Mutational analysis of an antibody Fv against a Burkholderiales DUF3717 domain-containing protein

Target sequence: MADITLTELEAAINYWRSVSPAAGDEMKLCREASALSRPYALMIVEHASSVSLTALDDAARSAWEAYQRHRG

Starting Fv: VH: QVQLVQSGAEVKKPGASVKVSCKASGYFLDFSLINWMRQAPGQGLEWMGWILLSSGKITYADKFQGRVTFTLDTSISTAYMELSRLRSDDTAVYYCARANLIGFLPGLVADIWGQGTLVTVSS VL: DVVMTQSPLSLPVTLGQPASISCRSSQSLLDSYGRTYLHWYLQKPGQSPQLLIYLASNRFSGVPDRFSGSGSGTDFTLKISRVEAEDVGVYYCMQNINLRDTFGQGTKLEIK

Modelled complex:
């Protein structure tokens, strides 16, 4: 379906953190986790429960879709 | 090892403005908030608001609306808080604090605090 | 405008004895996902606040296991099973359920 819930987005972020762990002392996230963290942070500050796939930027959508393919 | 380093202590007269800087070591995490708090001598902590680093979205505490401004200079990994029309009861230590959503801290909980900046407003 | 009320405000404790601090919120801190947005901070003398407990009961990295948090809804407790000299300072509860943060008044823990 088009909408991604807050908890689904968290799961995707945690997936990417597990396969591409943070680098350096600053806990820098990999490209995919960072891309998903931007809409996640915005959802938190706006009290949103979901975000549509069409509202994601290209990097976030690509990261989400790759995560979805992994879930199988 | 991530640190927030704030600008030094300031002495101001009533009616002036003060601008406190908060520089992150390394780079800003653009999905983080920078919170601003203050603590008057002998008093508790008081939240002033936050700025979301990825969007520049801001929330000010109602008490400070109209007197406080948050800004960012991402080229030098620095957040700023400016408080105008200072009064003697604005004398406080001002703190910045980062909150981010790294997976052990879901939600935006302040986990790294700056060292504090004493602002003294003498009447 | 969530009001956080701590008790006691002053807590003298004998070294090695347990300590307990209460925090009450004027509104529920539980969200629709089951998370409770209540956090505990310690400010040691002359230092910035440091996070101890987040989301009511989770110890932050490096926090000794003698610290524990509990509670739900509007009533919360921080416990120290055996107070050590390094535990001296002011303890604050804080809520951020609506991202408009508020702190309790603080509880000053002292060794008597």
């Amino acid at each position: 379906m088009a909408d991604i819930t807050l908890t689904e987005l968290e799961a995707a972020i945690n997936y990417w953190r597990s396969v591409s762990p943070a680098a350096g002392d600053e806990m820098k996230l990999c490209r995919e986790a960072s891309a998903l963290s931007r809409p996640y942070a915005l959802m938190i500050v706006e009290h949103a429960s979901s975000v549509s796939l069409t509202a994601l930027d290209d990097a976030a959508r690509s990261a989400w879709e790759a995560y979805q393919r992994h879930r199988g | 090892q991530v640190q927030l380093v704030q600008s030094g202590a300031e002495v101001k007269k009533p009616g002036a403005s003060v601008k406190v800087s908060c520089k992150a070591s390394g780079y800003f995490l653009d999905f983080s908030l920078i919170n601003w708090m203050r603590q008057a001598p002998g008093q508790g902590l008081e939240w002033m608001g936050w700025i979301l680093l990825s969007s520049g979205k801001i929330t000010y505490a109602d008490k400070f609306q109209g007197r406080v401004t948050f800004t960012l200079d991402t080229s030098i990994s620095t957040a700023y808080m400016e408080l105008s029309r200072l009064r003697s009861d604005d004398t406080a230590v001002y703190y910045c604090a980062r909150a981010n959503l790294i997976g052990f801290l879901p939600g935006l909980v302040a986990d790294i605090w700056g060292q504090g900046t004493l602002v003294t407003v003498s009447s | 405008d969530v009001v956080m009320t701590q008790s006691p405000l002053s807590l003298p404790v004998t070294l090695g004895q347990p300590a307990s601090i209460s925090c009450r919120s004027s509104q529920s801190l539980l969200d629709s996902y089951g998370r409770t947005y209540l956090h505990w901070y310690l400010q040691k003398p002359g230092q910035s606040p440091q996070l101890l407990i987040y989301l009511a009961s989770n110890r932050f990295s490096g926090v000794p296991d003698r610290f524990s948090g509990s509670g739900s809804g509007t009533d919360f407790t921080l416990k120290i099973s055996r107070v050590e000299a390094e535990d001296v300072g002011v303890y604050y509860c804080m809520q951020n359920i609506n991202l408009r943060d508020t702190f309790g008044q603080g509880t000053k823990l002292e060794i008597k």

The site centred on a hydrophobic helical surface formed by target Tyr40, Ala41, Leu42, Ile44 and Val45. Heavy-chain CDR-H1 also reached the target loop around Glu26 to Leu29, while light-chain CDR-L1 met target Leu6, Thr7 and Glu10. Residues were numbered sequentially along each chain.

All structures, and all gains, losses and neutral results, were computed estimates rather than measurements. Each mutant was made from and compared with the template, the best design up to that point.

Mutant 1. Heavy-chain p.Ile102Glu replaced a CDR-H3 residue that grazed target Arg17 and Met27. Predicted binding was reduced. The glutamate only brushed target Glu26, Met27 and Leu29, and heavy-chain Phe31 lost its packing against target Leu29. A carboxylate was probably ill suited to these acidic and nonpolar neighbours.

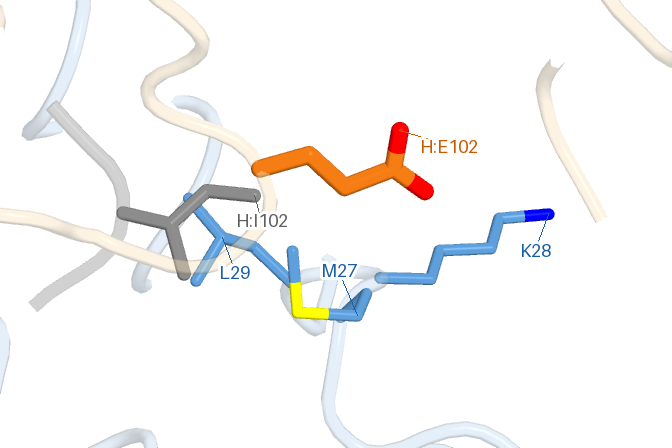
Heavy-chain p.Ile102Glu, with the old side chain (gray) overlaid on the pose of the new one (orange) beside target Met27, Lys28 and Leu29 (blue). These views use one predicted model apiece and draw its polar contacts as dashes; the discussion ignores those that don't recur across predictions.

Mutant 2. Heavy-chain p.Tyr27Trp and p.Leu101Asp were combined with light-chain p.Leu99Phe. The original residues rested, respectively, on target Glu26 and Lys28, Tyr40 and Ala41, and Ile44 and Val45. The combination reduced predicted binding, and the complex could not be modelled reliably. Placing aspartate against the hydrophobic helix was one plausible cause.

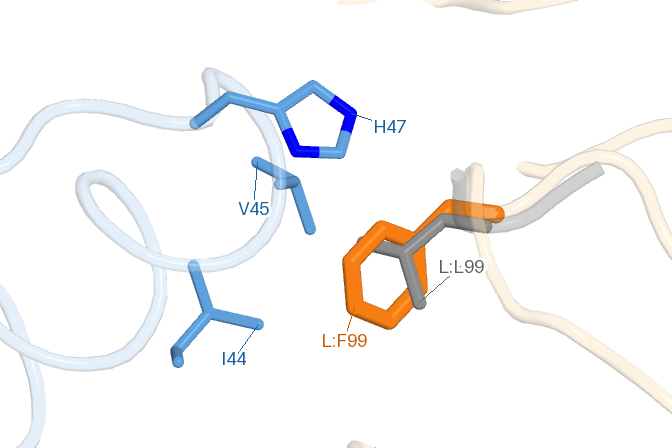
Light-chain p.Leu99Phe with target Ile44, Val45 and His47.

Mutant 3. The heavy chain received p.Phe31Leu, p.Gly107Lys and p.Leu108Met. The phenylalanine had packed against target Leu29 and Ser37, the glycine had skimmed Tyr40, and the leucine had contacted Ile44. Predicted binding was reduced. No dependable binding mode emerged, so contacts could not explain the loss.

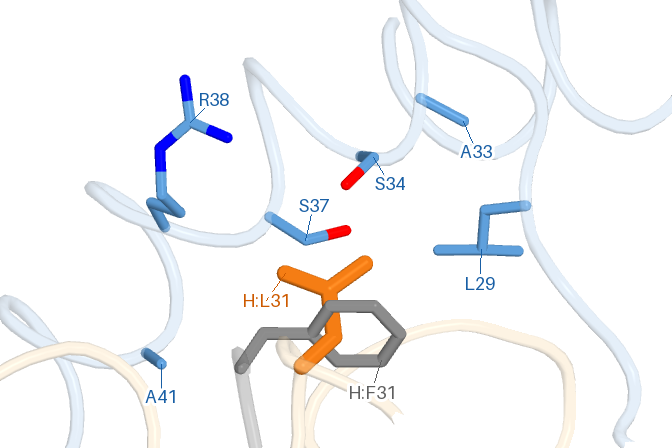
Heavy-chain p.Phe31Leu overlaid on the template's pose, with target Leu29, Ser34, Ser37 and Arg38.

Mutant 4. Heavy-chain p.Gly26Tyr altered a CDR-H1 position without a stable target contact, and p.Phe104Leu replaced a CDR-H3 ring that lightly touched target Arg17. Together they reduced predicted binding. Neither new residue engaged the target consistently. Losing the glycine's flexibility or the aromatic ring may have mattered, but the contacts explained little.

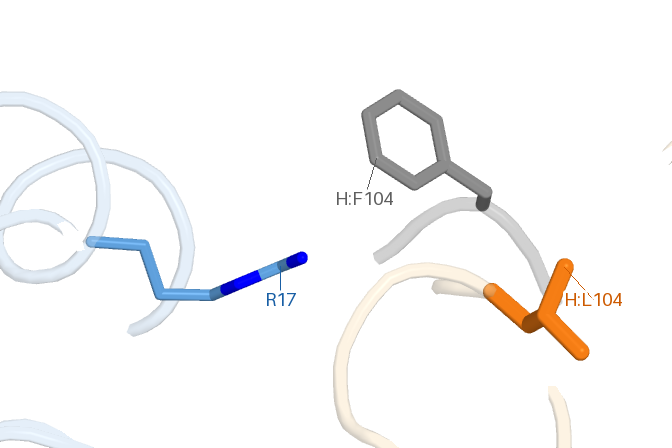
Heavy-chain p.Phe104Leu with target Arg17.

Mutant 5. Heavy-chain p.Leu101Ile and p.Ile102Val changed adjacent CDR-H3 residues, the first lying against target Tyr40 and Ala41, the second just reaching Arg17 and Met27. Predicted binding was essentially unchanged, and the template was kept. The new isoleucine packed against target Ile13 and Tyr40, while the valine grazed Arg17. Both positions apparently tolerated exchanges among aliphatic side chains.

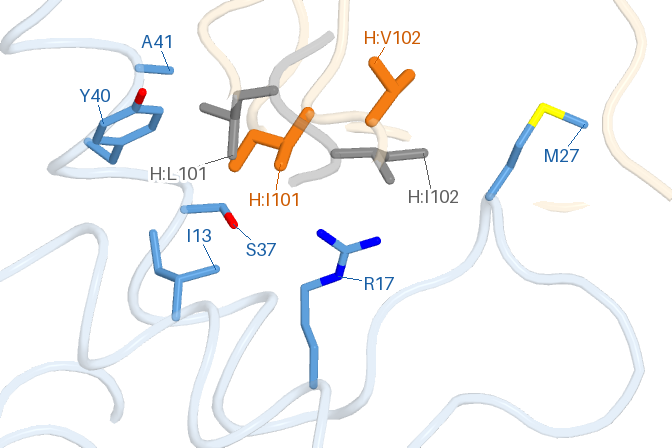
Heavy-chain p.Leu101Ile and p.Ile102Val with target Ile13, Arg17 and Tyr40.

Mutant 6. Heavy-chain p.Tyr27Asp removed the ring lying on target Glu26 and Lys28, while p.Leu101Thr and p.Ile102Gln replaced the aliphatic pair facing target Tyr40, Ala41, Arg17 and Met27. The result was reduced predicted binding. The aspartate held no lasting contact, the threonine retained only target Tyr40, and the glutamine brushed Arg17. Lost packing was the likely cost, although no mutation was isolated.

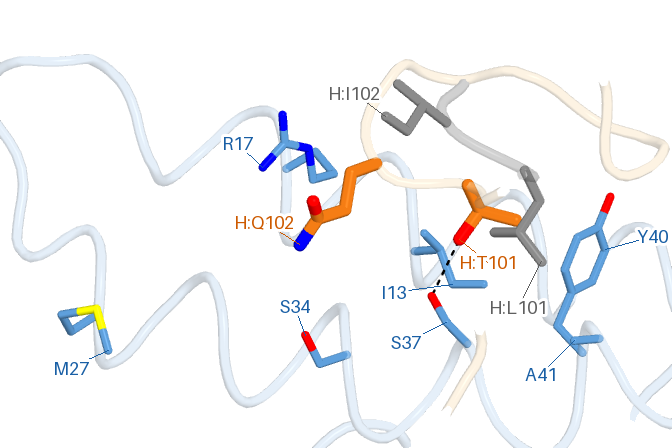
Heavy-chain p.Leu101Thr and p.Ile102Gln with target Arg17, Met27, Tyr40 and Ala41.

Mutant 7. Heavy-chain p.Lys57His and p.Gly103Ile accompanied light-chain p.Tyr33Val. The lysine had contacted target Val45, the glycine had skirted Asn14 and Arg17, and the tyrosine had covered Leu6 and Thr7. These mutations left predicted binding about unchanged and were not retained. The Fv shifted; the histidine still met target Val45, but the other new residues had no stable partners. The light-chain tyrosine's packing thus seemed dispensable in this combination.

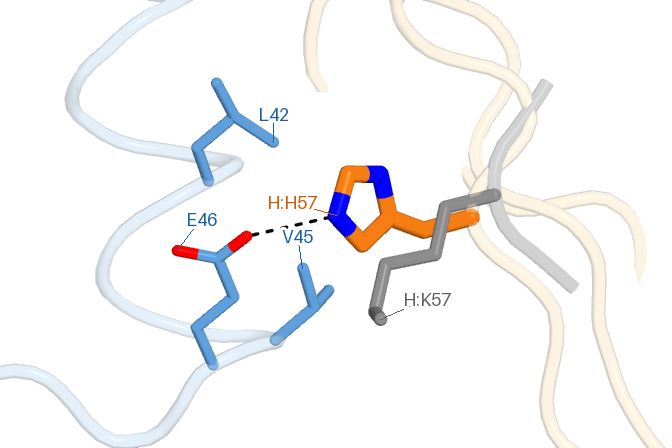
Heavy-chain p.Lys57His with target Leu42, Val45 and Glu46.

Mutant 8. Heavy-chain p.Phe31Met replaced the ring against target Leu29 and Ser37. It came with heavy-chain p.Ser54Gln and light-chain p.Asn98His, at positions marginally touching target Arg38 and His47, respectively. Predicted binding was reduced, and the Fv could not be placed with confidence. Together with mutant 3, this suggested a preference for an aromatic residue at heavy-chain position 31.

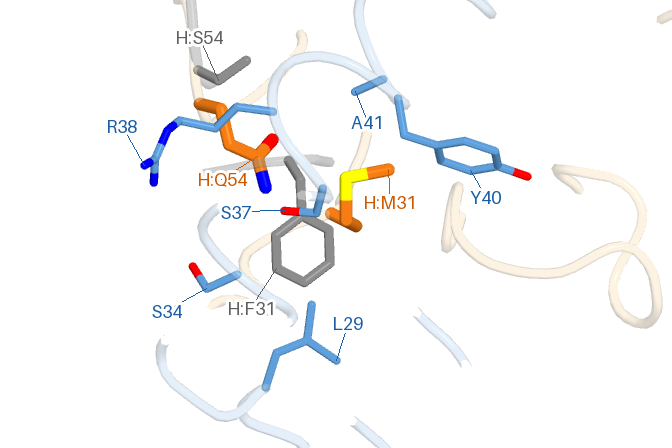
Heavy-chain p.Phe31Met and p.Ser54Gln with target Leu29, Ser37 and Arg38.

Mutant 9. Heavy-chain p.Phe31Tyr added a hydroxyl to the ring on target Leu29 and Ser37, and p.Leu108Phe enlarged the residue on target Ile44. Predicted binding was improved, and this mutant became the template. The tyrosine hydrogen-bonded to the backbone of target Met27 and Leu29 and packed against Leu29, Ser34, Ser37 and Arg38. The phenylalanine spanned target Ala41, Ile44 and Val45, and heavy-chain Leu29 gained contact with target Lys28. Anchoring the loop and covering more of the hydrophobic helix could each have contributed.

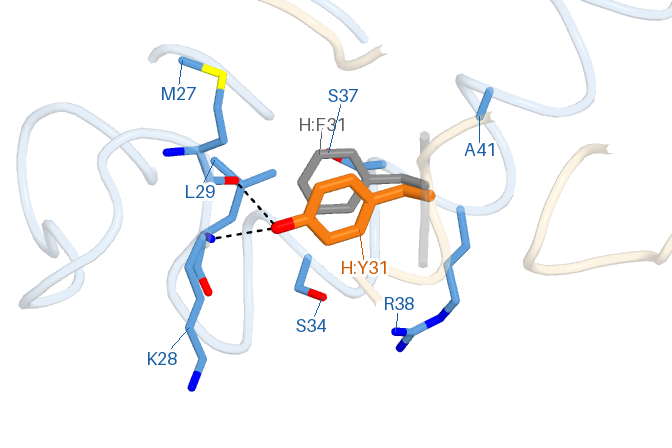
Heavy-chain p.Phe31Tyr with target Met27, Leu29, Ser34, Ser37 and Arg38.

Mutant 10. Heavy-chain p.Ile102Asp replaced a side chain that now only grazed target Met27. The mutation reduced predicted binding. Although the aspartate formed a salt bridge with target Arg17, heavy-chain Tyr31 lost its hydrogen bond to target Met27, and heavy-chain Leu29 no longer packed against target Lys28. As in mutant 1, an acid here appeared to disturb CDR-H1's hold on the target loop.

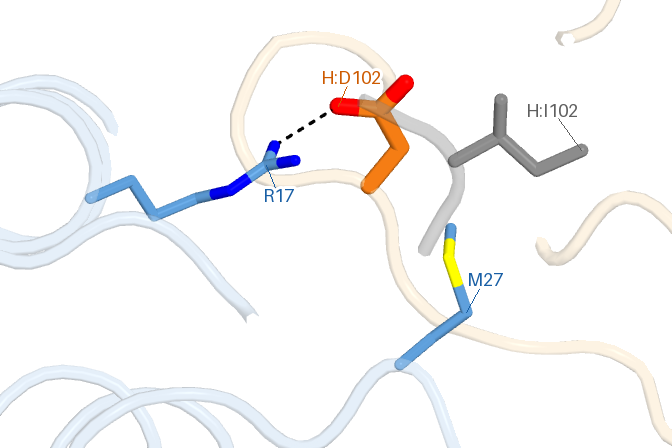
Heavy-chain p.Ile102Asp with target Arg17 and Met27.

Mutant 11. Heavy-chain p.Leu105Gln changed a CDR-H3 residue with no persistent target contact. Predicted binding improved, and the mutation entered the template. The glutamine made only glancing contact with target Glu10 and Tyr40. An amide may have suited this polar edge better than leucine, but such light contacts did not establish a cause.

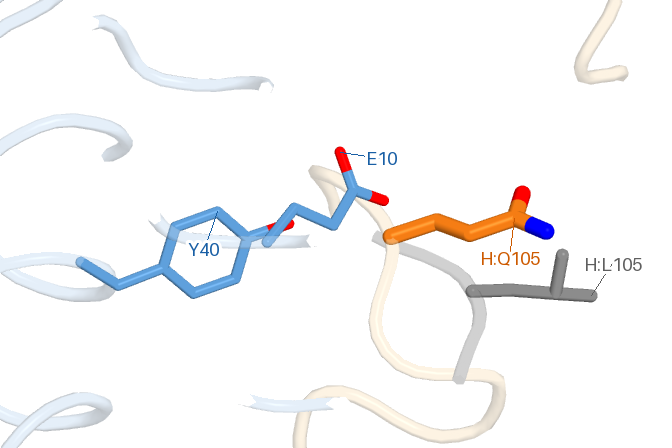
Heavy-chain p.Leu105Gln with target Glu10 and Tyr40.

Mutant 12. Heavy-chain p.Leu52Tyr, at a CDR-H2 position seated on target Ala41, Leu42 and Val45, was paired with light-chain p.Asp101Trp, at a CDR-L3 position lacking stable contact. Predicted binding was reduced. The tyrosine kept those partners and hydrogen-bonded to the backbone of target Arg38, while the tryptophan did not engage the target. Added bulk at either position may have outweighed the new bond.

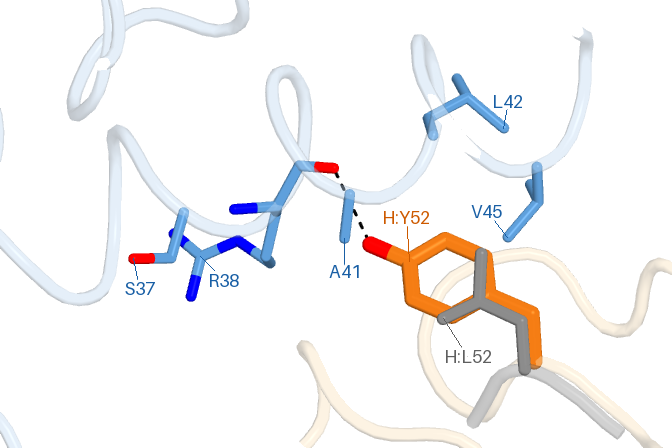
Heavy-chain p.Leu52Tyr with target Arg38, Ala41, Leu42 and Val45.

Mutant 13. The heavy chain received p.Leu33Thr, p.Leu101Val and p.Pro106Gly. Its Leu33 had brushed target Val45, its Leu101 had rested on target Tyr40 and Ile44, and its Pro106 on target Ile44. The set improved predicted binding, and all three were carried forward. The threonine made no regular contact, the valine preserved the leucine's partners, and the glycine backbone hydrogen-bonded to target Tyr40. Replacing proline frees a backbone NH and loosens a loop, which may have allowed that bond, though the mutations' contributions were not separated.

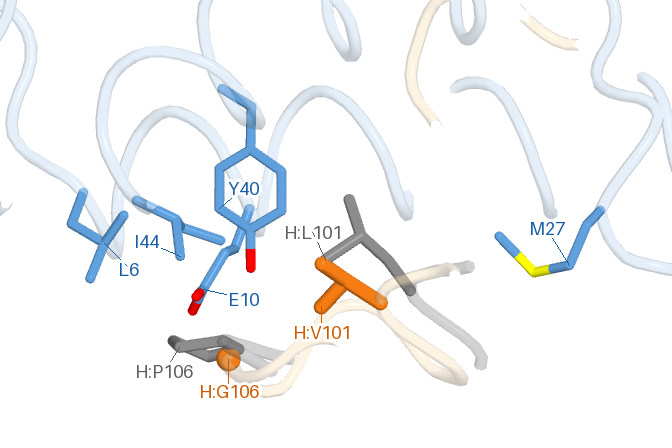
Heavy-chain p.Leu101Val and p.Pro106Gly with target Tyr40 and Ile44.

Mutant 14. Heavy-chain p.Leu52Phe enlarged the residue on target Ala41, Leu42 and Val45, and p.Val101Leu reverted the residue on target Tyr40 and Ile44. Reduced predicted binding followed. The phenylalanine kept the same partners, whereas the leucine exchanged target Ile44 for Ala41. Heavy-chain Lys57 gained a salt bridge with target Glu46, but heavy-chain Tyr27 and Leu29 lost hold of target Asp25 and Met27, respectively. Larger side chains over the helix may have eased CDR-H1 away from the loop.

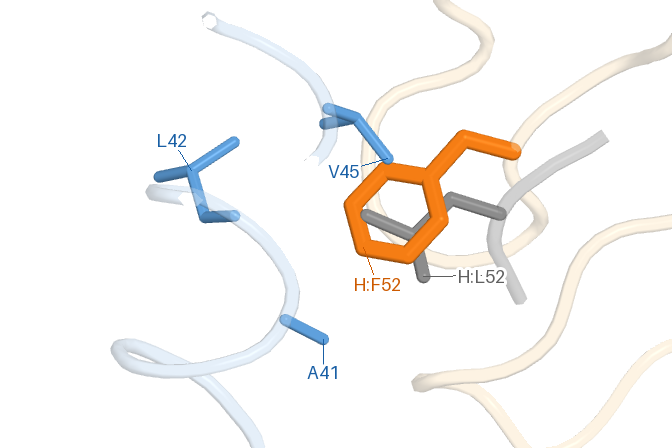
Heavy-chain p.Leu52Phe with target Ala41, Leu42 and Val45.

Mutant 15. Heavy-chain p.Leu29Asp and p.Phe104Met were joined by light-chain p.Arg35His. The leucine had contacted target Met27 and Lys28, the phenylalanine by now nestled among target Ile13, Arg17, Met27, Leu29 and Tyr40, and the arginine formed a salt bridge with target Glu10. Predicted binding was greatly reduced. The aspartate disengaged, the methionine made backbone hydrogen bonds to target Glu10 and Tyr40 in place of the ring's packing, and the histidine scarcely reached Glu10. Heavy-chain Tyr27 also lost target Asp25 and Lys28. These losses probably outweighed new contacts elsewhere with target Thr7, Met27 and Ala41.

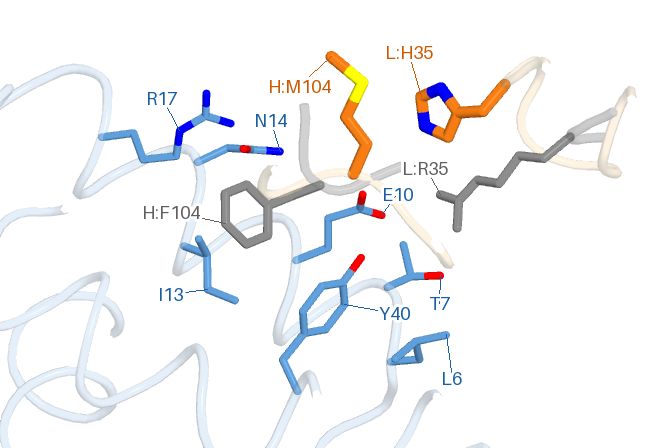
Heavy-chain p.Phe104Met and light-chain p.Arg35His with target Glu10, Ile13, Arg17 and Tyr40.

Mutant 13 was the best design overall, with predicted binding greatly improved over the start. It carried heavy-chain p.Phe31Tyr, p.Leu33Thr, p.Leu101Val, p.Leu105Gln, p.Pro106Gly and p.Leu108Phe, with the original light chain.

Final Fv: VH: QVQLVQSGAEVKKPGASVKVSCKASGYFLDYSTINWMRQAPGQGLEWMGWILLSSGKITYADKFQGRVTFTLDTSISTAYMELSRLRSDDTAVYYCARANVIGFQGGFVADIWGQGTLVTVSS VL: DVVMTQSPLSLPVTLGQPASISCRSSQSLLDSYGRTYLHWYLQKPGQSPQLLIYLASNRFSGVPDRFSGSGSGTDFTLKISRVEAEDVGVYYCMQNINLRDTFGQGTKLEIK

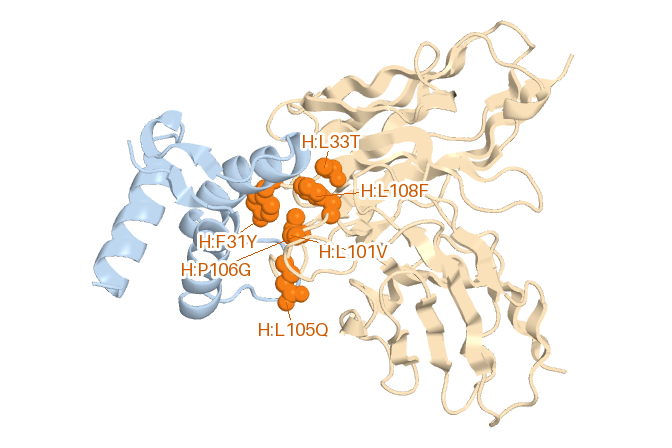
The final complex, with the target in pale blue, the Fv in pale orange and the mutated side chains as orange spheres.

The predictions favored hydrophobic cover of the target helix from Tyr40 to Val45, supplied by aromatic heavy-chain Trp50 and Phe108, aliphatic heavy-chain Leu52 and Val101, and light-chain Leu99. They also favored holding the target loop through heavy-chain Tyr27, Leu29 and Tyr31, the last combining ring packing with hydrogen bonds to the target backbone. In CDR-H3, the preferred arrangement was aromatic heavy-chain Phe104 followed by polar Gln105 and flexible Gly106. Salt bridges joined heavy-chain Asp30 and Arg98 and light-chain Arg35 to target Arg38, Asp25 and Glu10, respectively.

Acids at heavy-chain position 102 were disfavored. So, on the weaker evidence of combined mutations, were heavy-chain acids at 27, 29 and 101, rings at 52, and loss of the rings at 31 and 104. A new salt bridge did not improve predicted binding when contacts with the target loop were lost alongside it.